The target, a bacterial ester cyclase, had the sequence: MKTLQEQILTPDYESCWGYLPGECWGRDNSIRVVGGFAKSIPDMKFDIKEVLVAGDRVVVRGEVTGTPAGDLFGVPHSGKSFRIMAIDIQTIKDGKIARTYHLENWLSALGQLRAK

The starting design, a 65-residue minibinder, had the sequence: MHIPPGPNEKRLIELLNFIVNAGPEDEDKKQEAIAEAQEILREHAGPKDRKLLDALIAWLISFPR

The site combined a largely hydrophobic strand surface, including target Ile48, Val51, Val53 and Ile92, with helical patches around target Leu4, Ile8 and Val34. The binder's first helix hydrogen-bonded to the backbone of target Phe46 and Ile48, while its third helix and tail covered much of the nonpolar surface.

Each candidate carried binder substitutions made in the baseline, the best design up to that point. All structures and effects described here were predicted and assessed at the interface by computation, and none was measured.

## Candidate 1: positions 56 and 65

The modeled complex suggested that changing leucine 56 to methionine and arginine 65 to leucine greatly loosened binding relative to the baseline. In the third helix, Leu56 had rested against target Val51, Val58 and Val60, whereas methionine kept only Val58. The binder's last residue also lost its hydrogen bond to the backbone of target Met44. Either loss could have contributed.

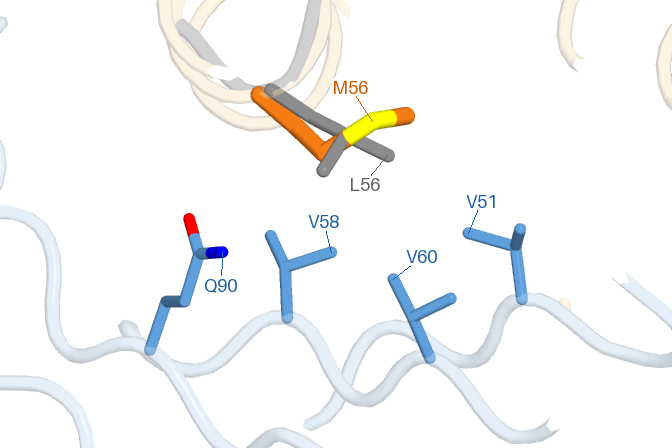
Leucine 56 to methionine beside target Val51, Val58 and Val60, with the old side chain gray, the new one orange and target residues blue. The close-ups each come from a single predicted structure, whose polar contacts are dashed; a bond that most other predictions lack is treated as absent in the text.

## Candidate 2: positions 21 and 61

With asparagine 21 changed to glutamine and isoleucine 61 to leucine, the predicted interaction was severely undermined. Gln21 preserved the first helix's hydrogen bond to the backbone of target Phe46, but binder Val20 lost its packing there, and binder Leu61 only grazed target Leu4. The longer amide may have kept its bond at the expense of the neighboring fit.

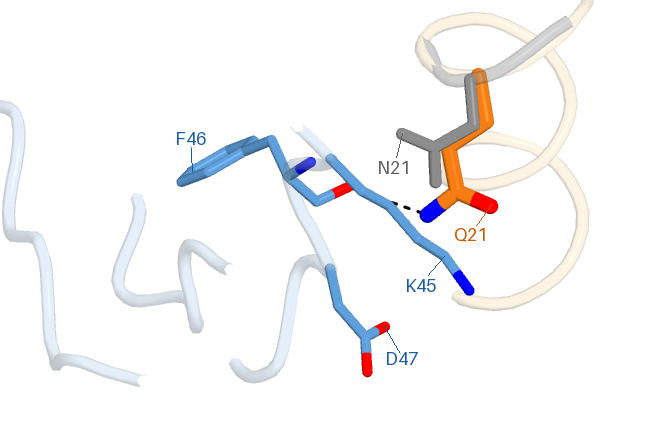
Asparagine 21 to glutamine, with target Lys45, Phe46 and Asp47.

## Candidate 3: positions 17 and 62

The variant changing asparagine 17 to leucine and serine 62 to tyrosine fell far below the baseline in predicted binding. Binder Asn17 had bonded to the backbone of target Ile48, which a leucine side chain cannot do, and the small Ser62 had fitted against target Leu4 and Gln5. The candidate could not be placed reliably on the target, so its contacts remained unknown.

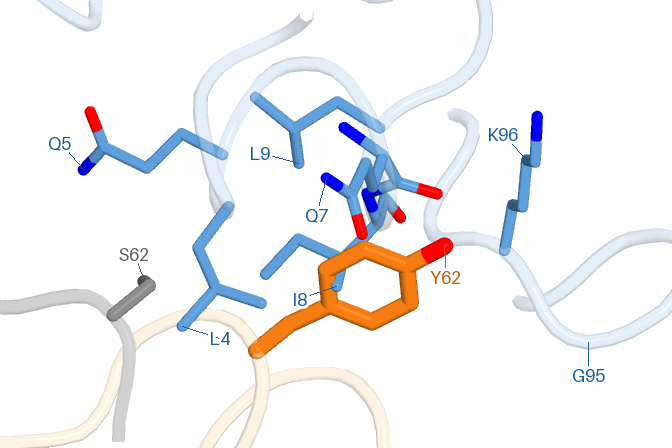
Serine 62 to tyrosine, overlaid on the baseline's pose, near target Leu4, Gln5 and Ile8.

## Candidate 4: positions 13 and 61

Modeling suggested that changing isoleucine 13 to valine and isoleucine 61 to threonine left binding essentially unchanged. The smaller side chains only brushed target Ile48 and Leu4, respectively, where the isoleucines had packed. Those contacts therefore appeared dispensable, although neither substitution was adopted.

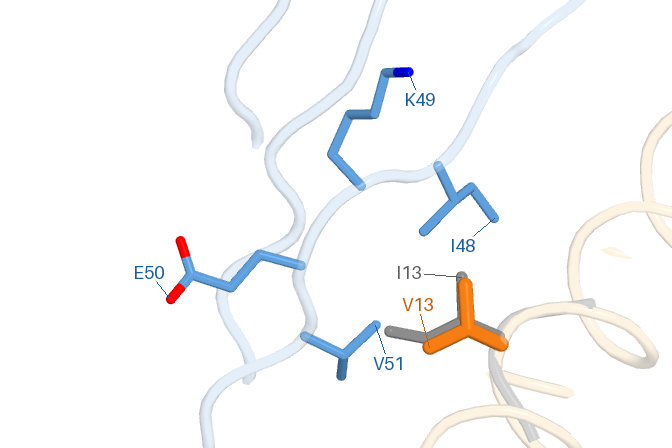
Isoleucine 13 to valine, with target Ile48 and Val51.

## Candidate 5: positions 16 and 49

On changing leucine 16 to isoleucine and aspartate 49 to glutamine, the computed interaction was greatly weakened. Binder position 16 remained marginal to the interface, while position 49 largely withdrew from target Val53. Binder Leu56, Trp59 and Leu60 also lost contacts, suggesting that the pair disturbed the seating of the third helix.

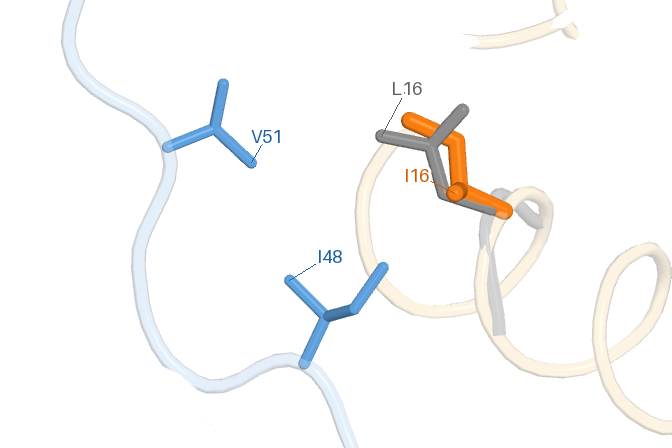
Leucine 16 to isoleucine, with target Ile48 and Val51.

## Candidate 6: positions 20 and 21

The variant changing valine 20 to isoleucine and asparagine 21 to isoleucine was predicted to underperform the baseline by a wide margin. Binder residue 20 shifted from target Phe46 to Ile48, and residue 21 no longer made any lasting contact. New hydrophobic packing apparently could not compensate for releasing target Phe46, whose backbone needs a polar partner for hydrogen bonding.

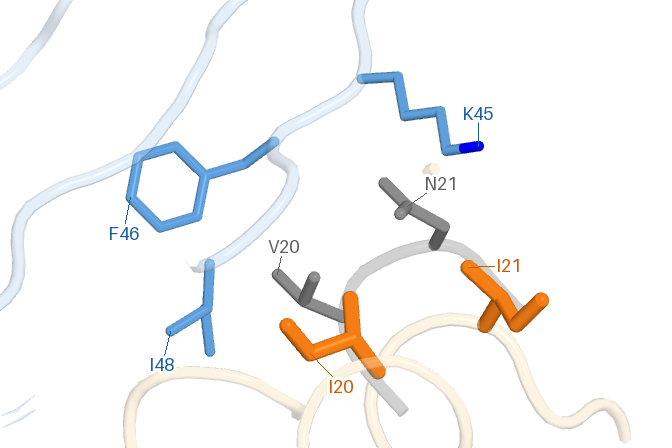
Valine 20 and asparagine 21 each to isoleucine, with target Lys45, Phe46 and Ile48.

## Candidate 7: position 55

The modeled complex suggested that changing alanine 55 to threonine tightened binding. From the third helix, alanine had reached only target Ile92. Threonine also met target Ile8, Gly95 and Lys96 and hydrogen-bonded to the Gly95 backbone, probably filling space that a methyl group had left vacant. This candidate became the baseline.

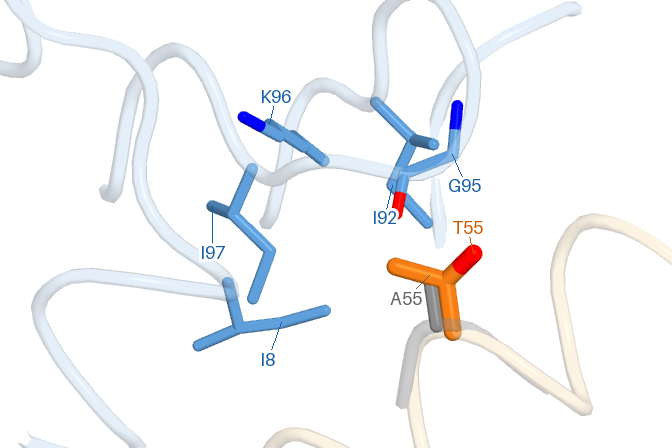
Alanine 55 to threonine, with target Ile8, Ile92, Gly95 and Lys96.

## Candidate 8: position 55

With threonine 55 changed to valine, the predicted interaction was largely undisturbed. Valine, similar in shape but lacking the hydroxyl, gave up the hydrogen bond and packed against target Ile92, Gly95 and Ile97. The advantage over alanine thus seemed to owe more to compact, branched bulk than to that bond. Threonine was retained.

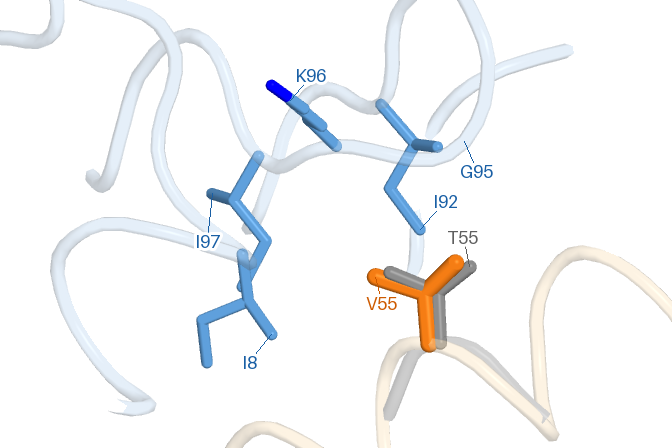
Threonine 55 to valine, with target Ile92, Gly95 and Ile97.

## Candidate 9: position 21

The asparagine 21 to glutamate variant greatly underperformed the baseline in predicted binding. Glutamate still lay against target Lys45, but despite their opposite charges no salt bridge appeared, and the bond to the target Phe46 backbone was lost. As with glutamine and isoleucine here, binder residue 20 left target Phe46, suggesting that asparagine's short amide supported the local geometry.

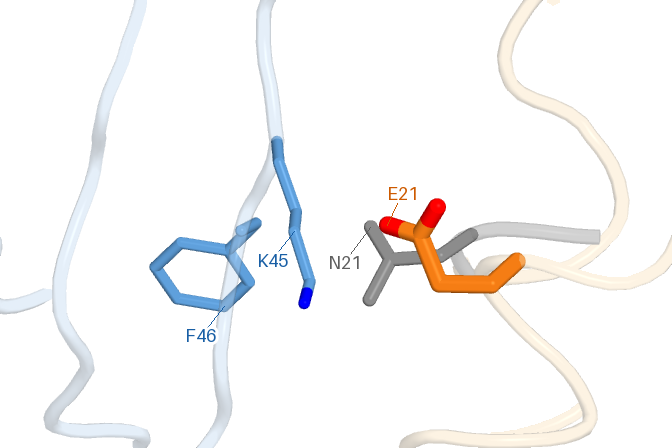
Asparagine 21 to glutamate, with target Lys45 and Phe46.

## Candidate 10: positions 2 and 58

Modeling suggested that changing histidine 2 to proline and alanine 58 to glutamate tightened binding. In the binder's opening loop, proline settled against target Val53, which histidine had scarcely reached, although binder Leu53 lost its contact there. Binder Glu58 kept alanine's packing against target Ile8. The nonpolar ring plausibly suited the valine, but neither substitution was tested alone. Both entered the baseline.

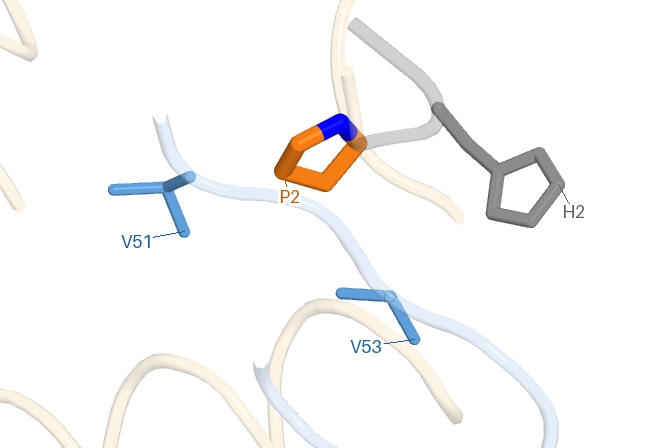
Histidine 2 to proline, with target Val51 and Val53.

## Candidate 11: position 23

After glycine 23 was changed to tyrosine, the computed interaction stayed about the same. This binder loop position had lacked a stable partner, and the ring merely skimmed target Pro42 and Asp43. It probably lay too far out to contribute, and glycine was kept.

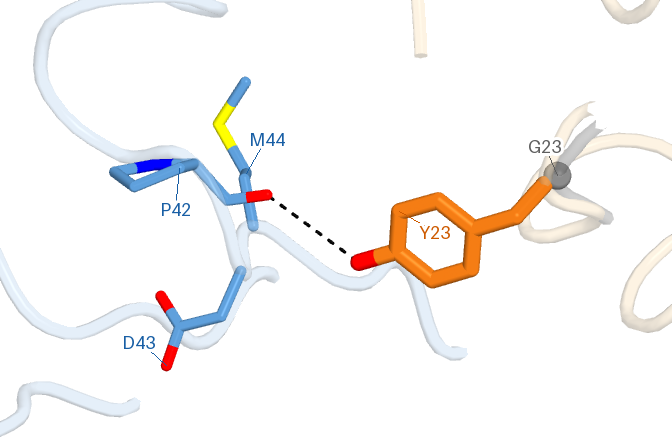
Glycine 23 to tyrosine, with target Pro42, Asp43 and Met44.

## Candidate 12: positions 1 and 64

The variant changing methionine 1 to asparagine and proline 64 to isoleucine trailed the baseline in predicted binding. Asparagine gave up methionine's close contact with target Val51, and isoleucine failed to reproduce proline's fit against target Val34 and Ala38. Binder Phe63 also left target Val34, so proline's rigidity may have organized the tail.

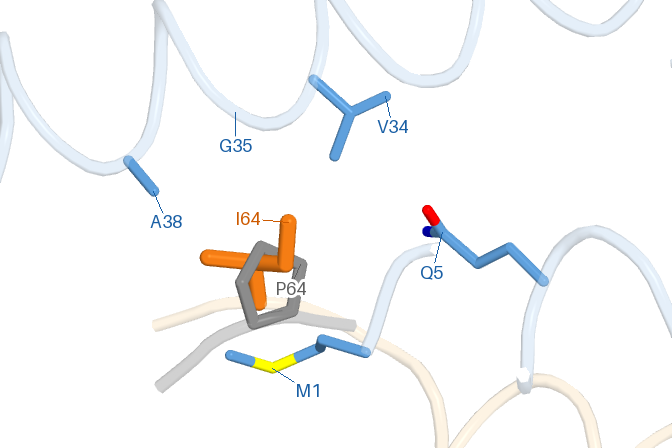
Proline 64 to isoleucine, with target Gln5, Val34 and Ala38.

## Candidate 13: position 17

The modeled complex suggested that changing asparagine 17 to aspartate loosened binding. The hydrogen bond to the target Ile48 backbone survived, but a negative charge now sat beside target Asp47. Repulsion was a likely cause, accompanied by the loss of binder Val20's contact with target Phe46 and binder Thr55's hydrogen bond.

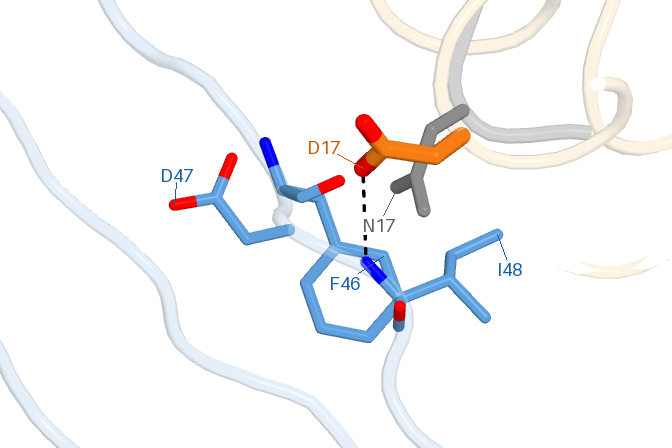
Asparagine 17 to aspartate, with target Phe46, Asp47 and Ile48.

## Candidate 14: positions 2 and 65

With proline 2 changed to alanine and arginine 65 to glutamate, the predicted interaction was little affected. Alanine traded proline's contact with target Val53 for packing and a main-chain hydrogen bond at target Val51, perhaps an even exchange. Binder Arg65 had hardly reached target Met44 in this baseline, and glutamate found no partner. Neither substitution was kept.

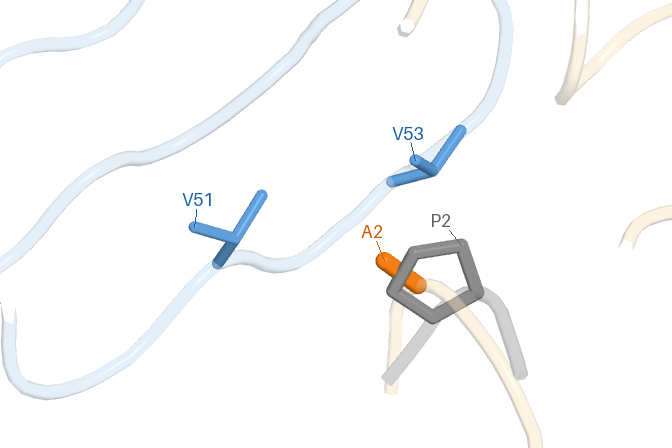
Proline 2 to alanine, with target Val51 and Val53.

## Candidate 15: positions 1 and 59

The variant changing methionine 1 to serine and tryptophan 59 to tyrosine outperformed the baseline in predicted binding and replaced it. Tyrosine retained tryptophan's contacts with target Ile8, Leu9, Gln90 and Ile97, though not Gln5. Serine made only glancing contact with target Val51 and Leu52, and binder Leu56 and Leu60 lost packing. The smaller ring may have fitted more comfortably, but the contacts did not explain the gain.

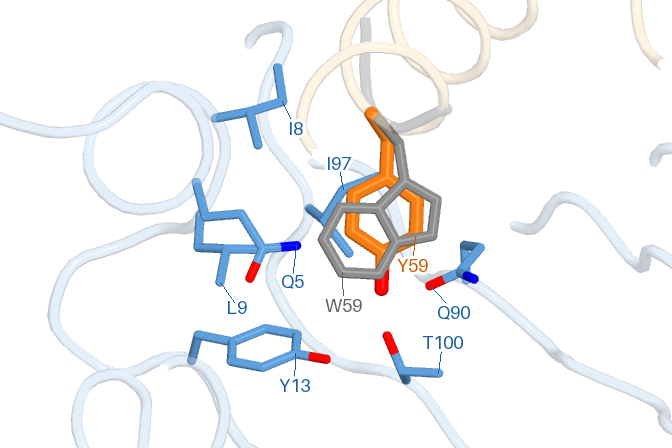
Tryptophan 59 to tyrosine, with target Ile8, Leu9, Gln90 and Ile97.

## Candidate 16: positions 49 and 62

Modeling suggested that changing aspartate 49 to methionine and serine 62 to arginine loosened binding. Methionine still met target Val53, while arginine added contact with target Ile8 and a bond to the target Leu4 backbone. However, binder Lys48 and Thr55 lost their bonds to the backbone of target Gly55 and Gly95, and binder Pro2 left target Val53. Accommodating the larger side chains may have displaced the third helix.

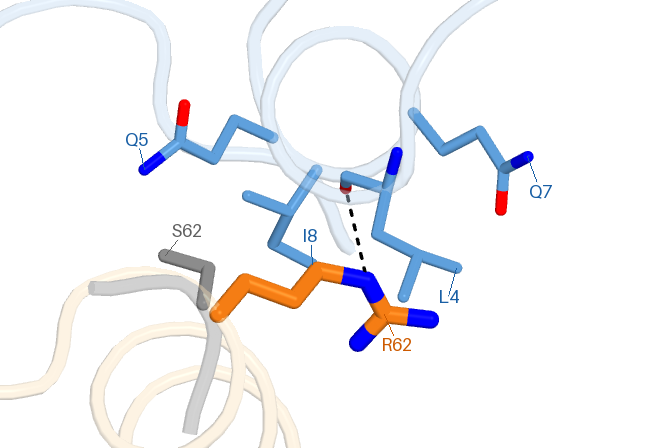
Serine 62 to arginine, with target Leu4, Gln5 and Ile8.

## Candidate 17: position 55

When threonine 55 was changed to valine in the newer baseline, the computed interaction was again about the same. Valine lost the bond to target Gly95 but added packing against target Ile8 and Ile97, supporting the inference that shape mattered most here. Threonine stayed.

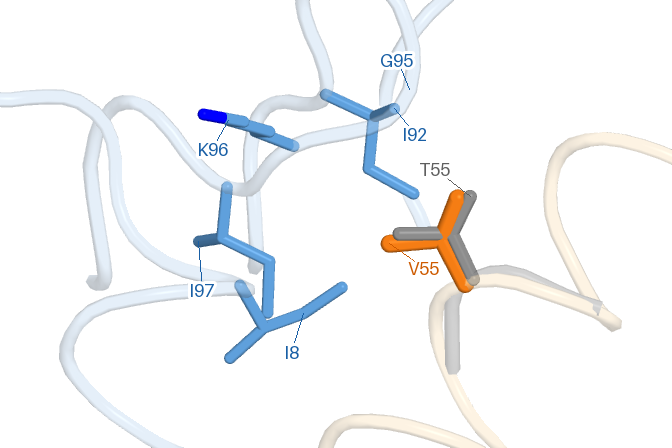
Threonine 55 to valine, with target Ile8, Ile92, Gly95 and Ile97.

## Candidate 18: positions 17 and 48

The variant changing asparagine 17 to lysine and lysine 48 to serine paralleled the baseline in predicted binding and was not adopted. Hydrogen bonds to the backbone of target Ile48, Gly55 and Gly95 disappeared, while binder Lys17 formed a salt bridge with target Asp47. That attraction may have offset the losses, consistent with the penalty for aspartate at the same position.

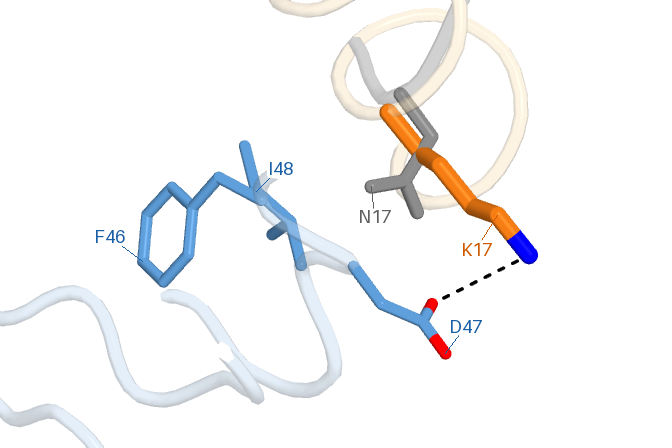
Asparagine 17 to lysine, with target Phe46, Asp47 and Ile48.

## The resulting design

Candidate 15 was the best overall, with a confidently modeled interface and far better predicted binding than the start. It carried methionine 1 to serine, histidine 2 to proline, alanine 55 to threonine, alanine 58 to glutamate and tryptophan 59 to tyrosine.

Its sequence was: SPIPPGPNEKRLIELLNFIVNAGPEDEDKKQEAIAEAQEILREHAGPKDRKLLDTLIEYLISFPR

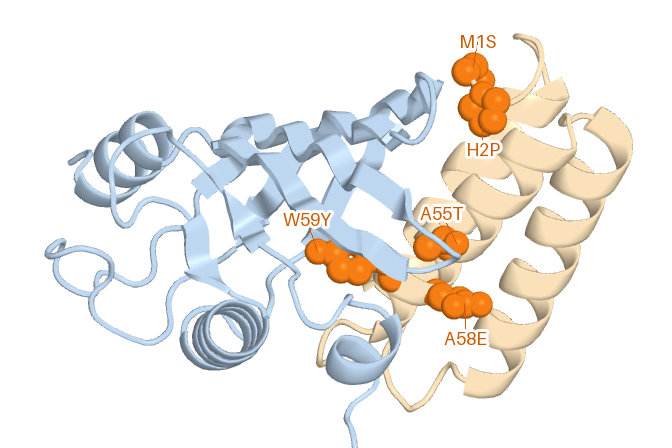
The whole final complex, with the target pale blue, the binder pale orange and side chains that differ from the start as orange spheres.

On the binder's first helix, the predictions favored short amides facing the target backbone: Asn21 at target Phe46, supported by binder Val20, and Asn17 at target Ile48. Lysine was tolerated at position 17 in one pairing. On the third helix they favored a compact branched residue, threonine or valine, at 55, with leucines retained at 52 and 56 over the hydrophobic strands and a small serine at 62. Tyrosine at 59 and proline at 2 belonged to favorable pairs, while Phe63 and Pro64 held the binder's tail against target Val34.

The predictions argued most directly against acidic residues at binder positions 17 and 21. Paired substitutions also cautioned against hydrophobic residues at those positions, bulk at 62, and replacing Asp49, Leu56 or Pro64. Overall, they favored filling the space beside target Ile92 while preserving the polar contacts along the target strand from Phe46 to Ile48.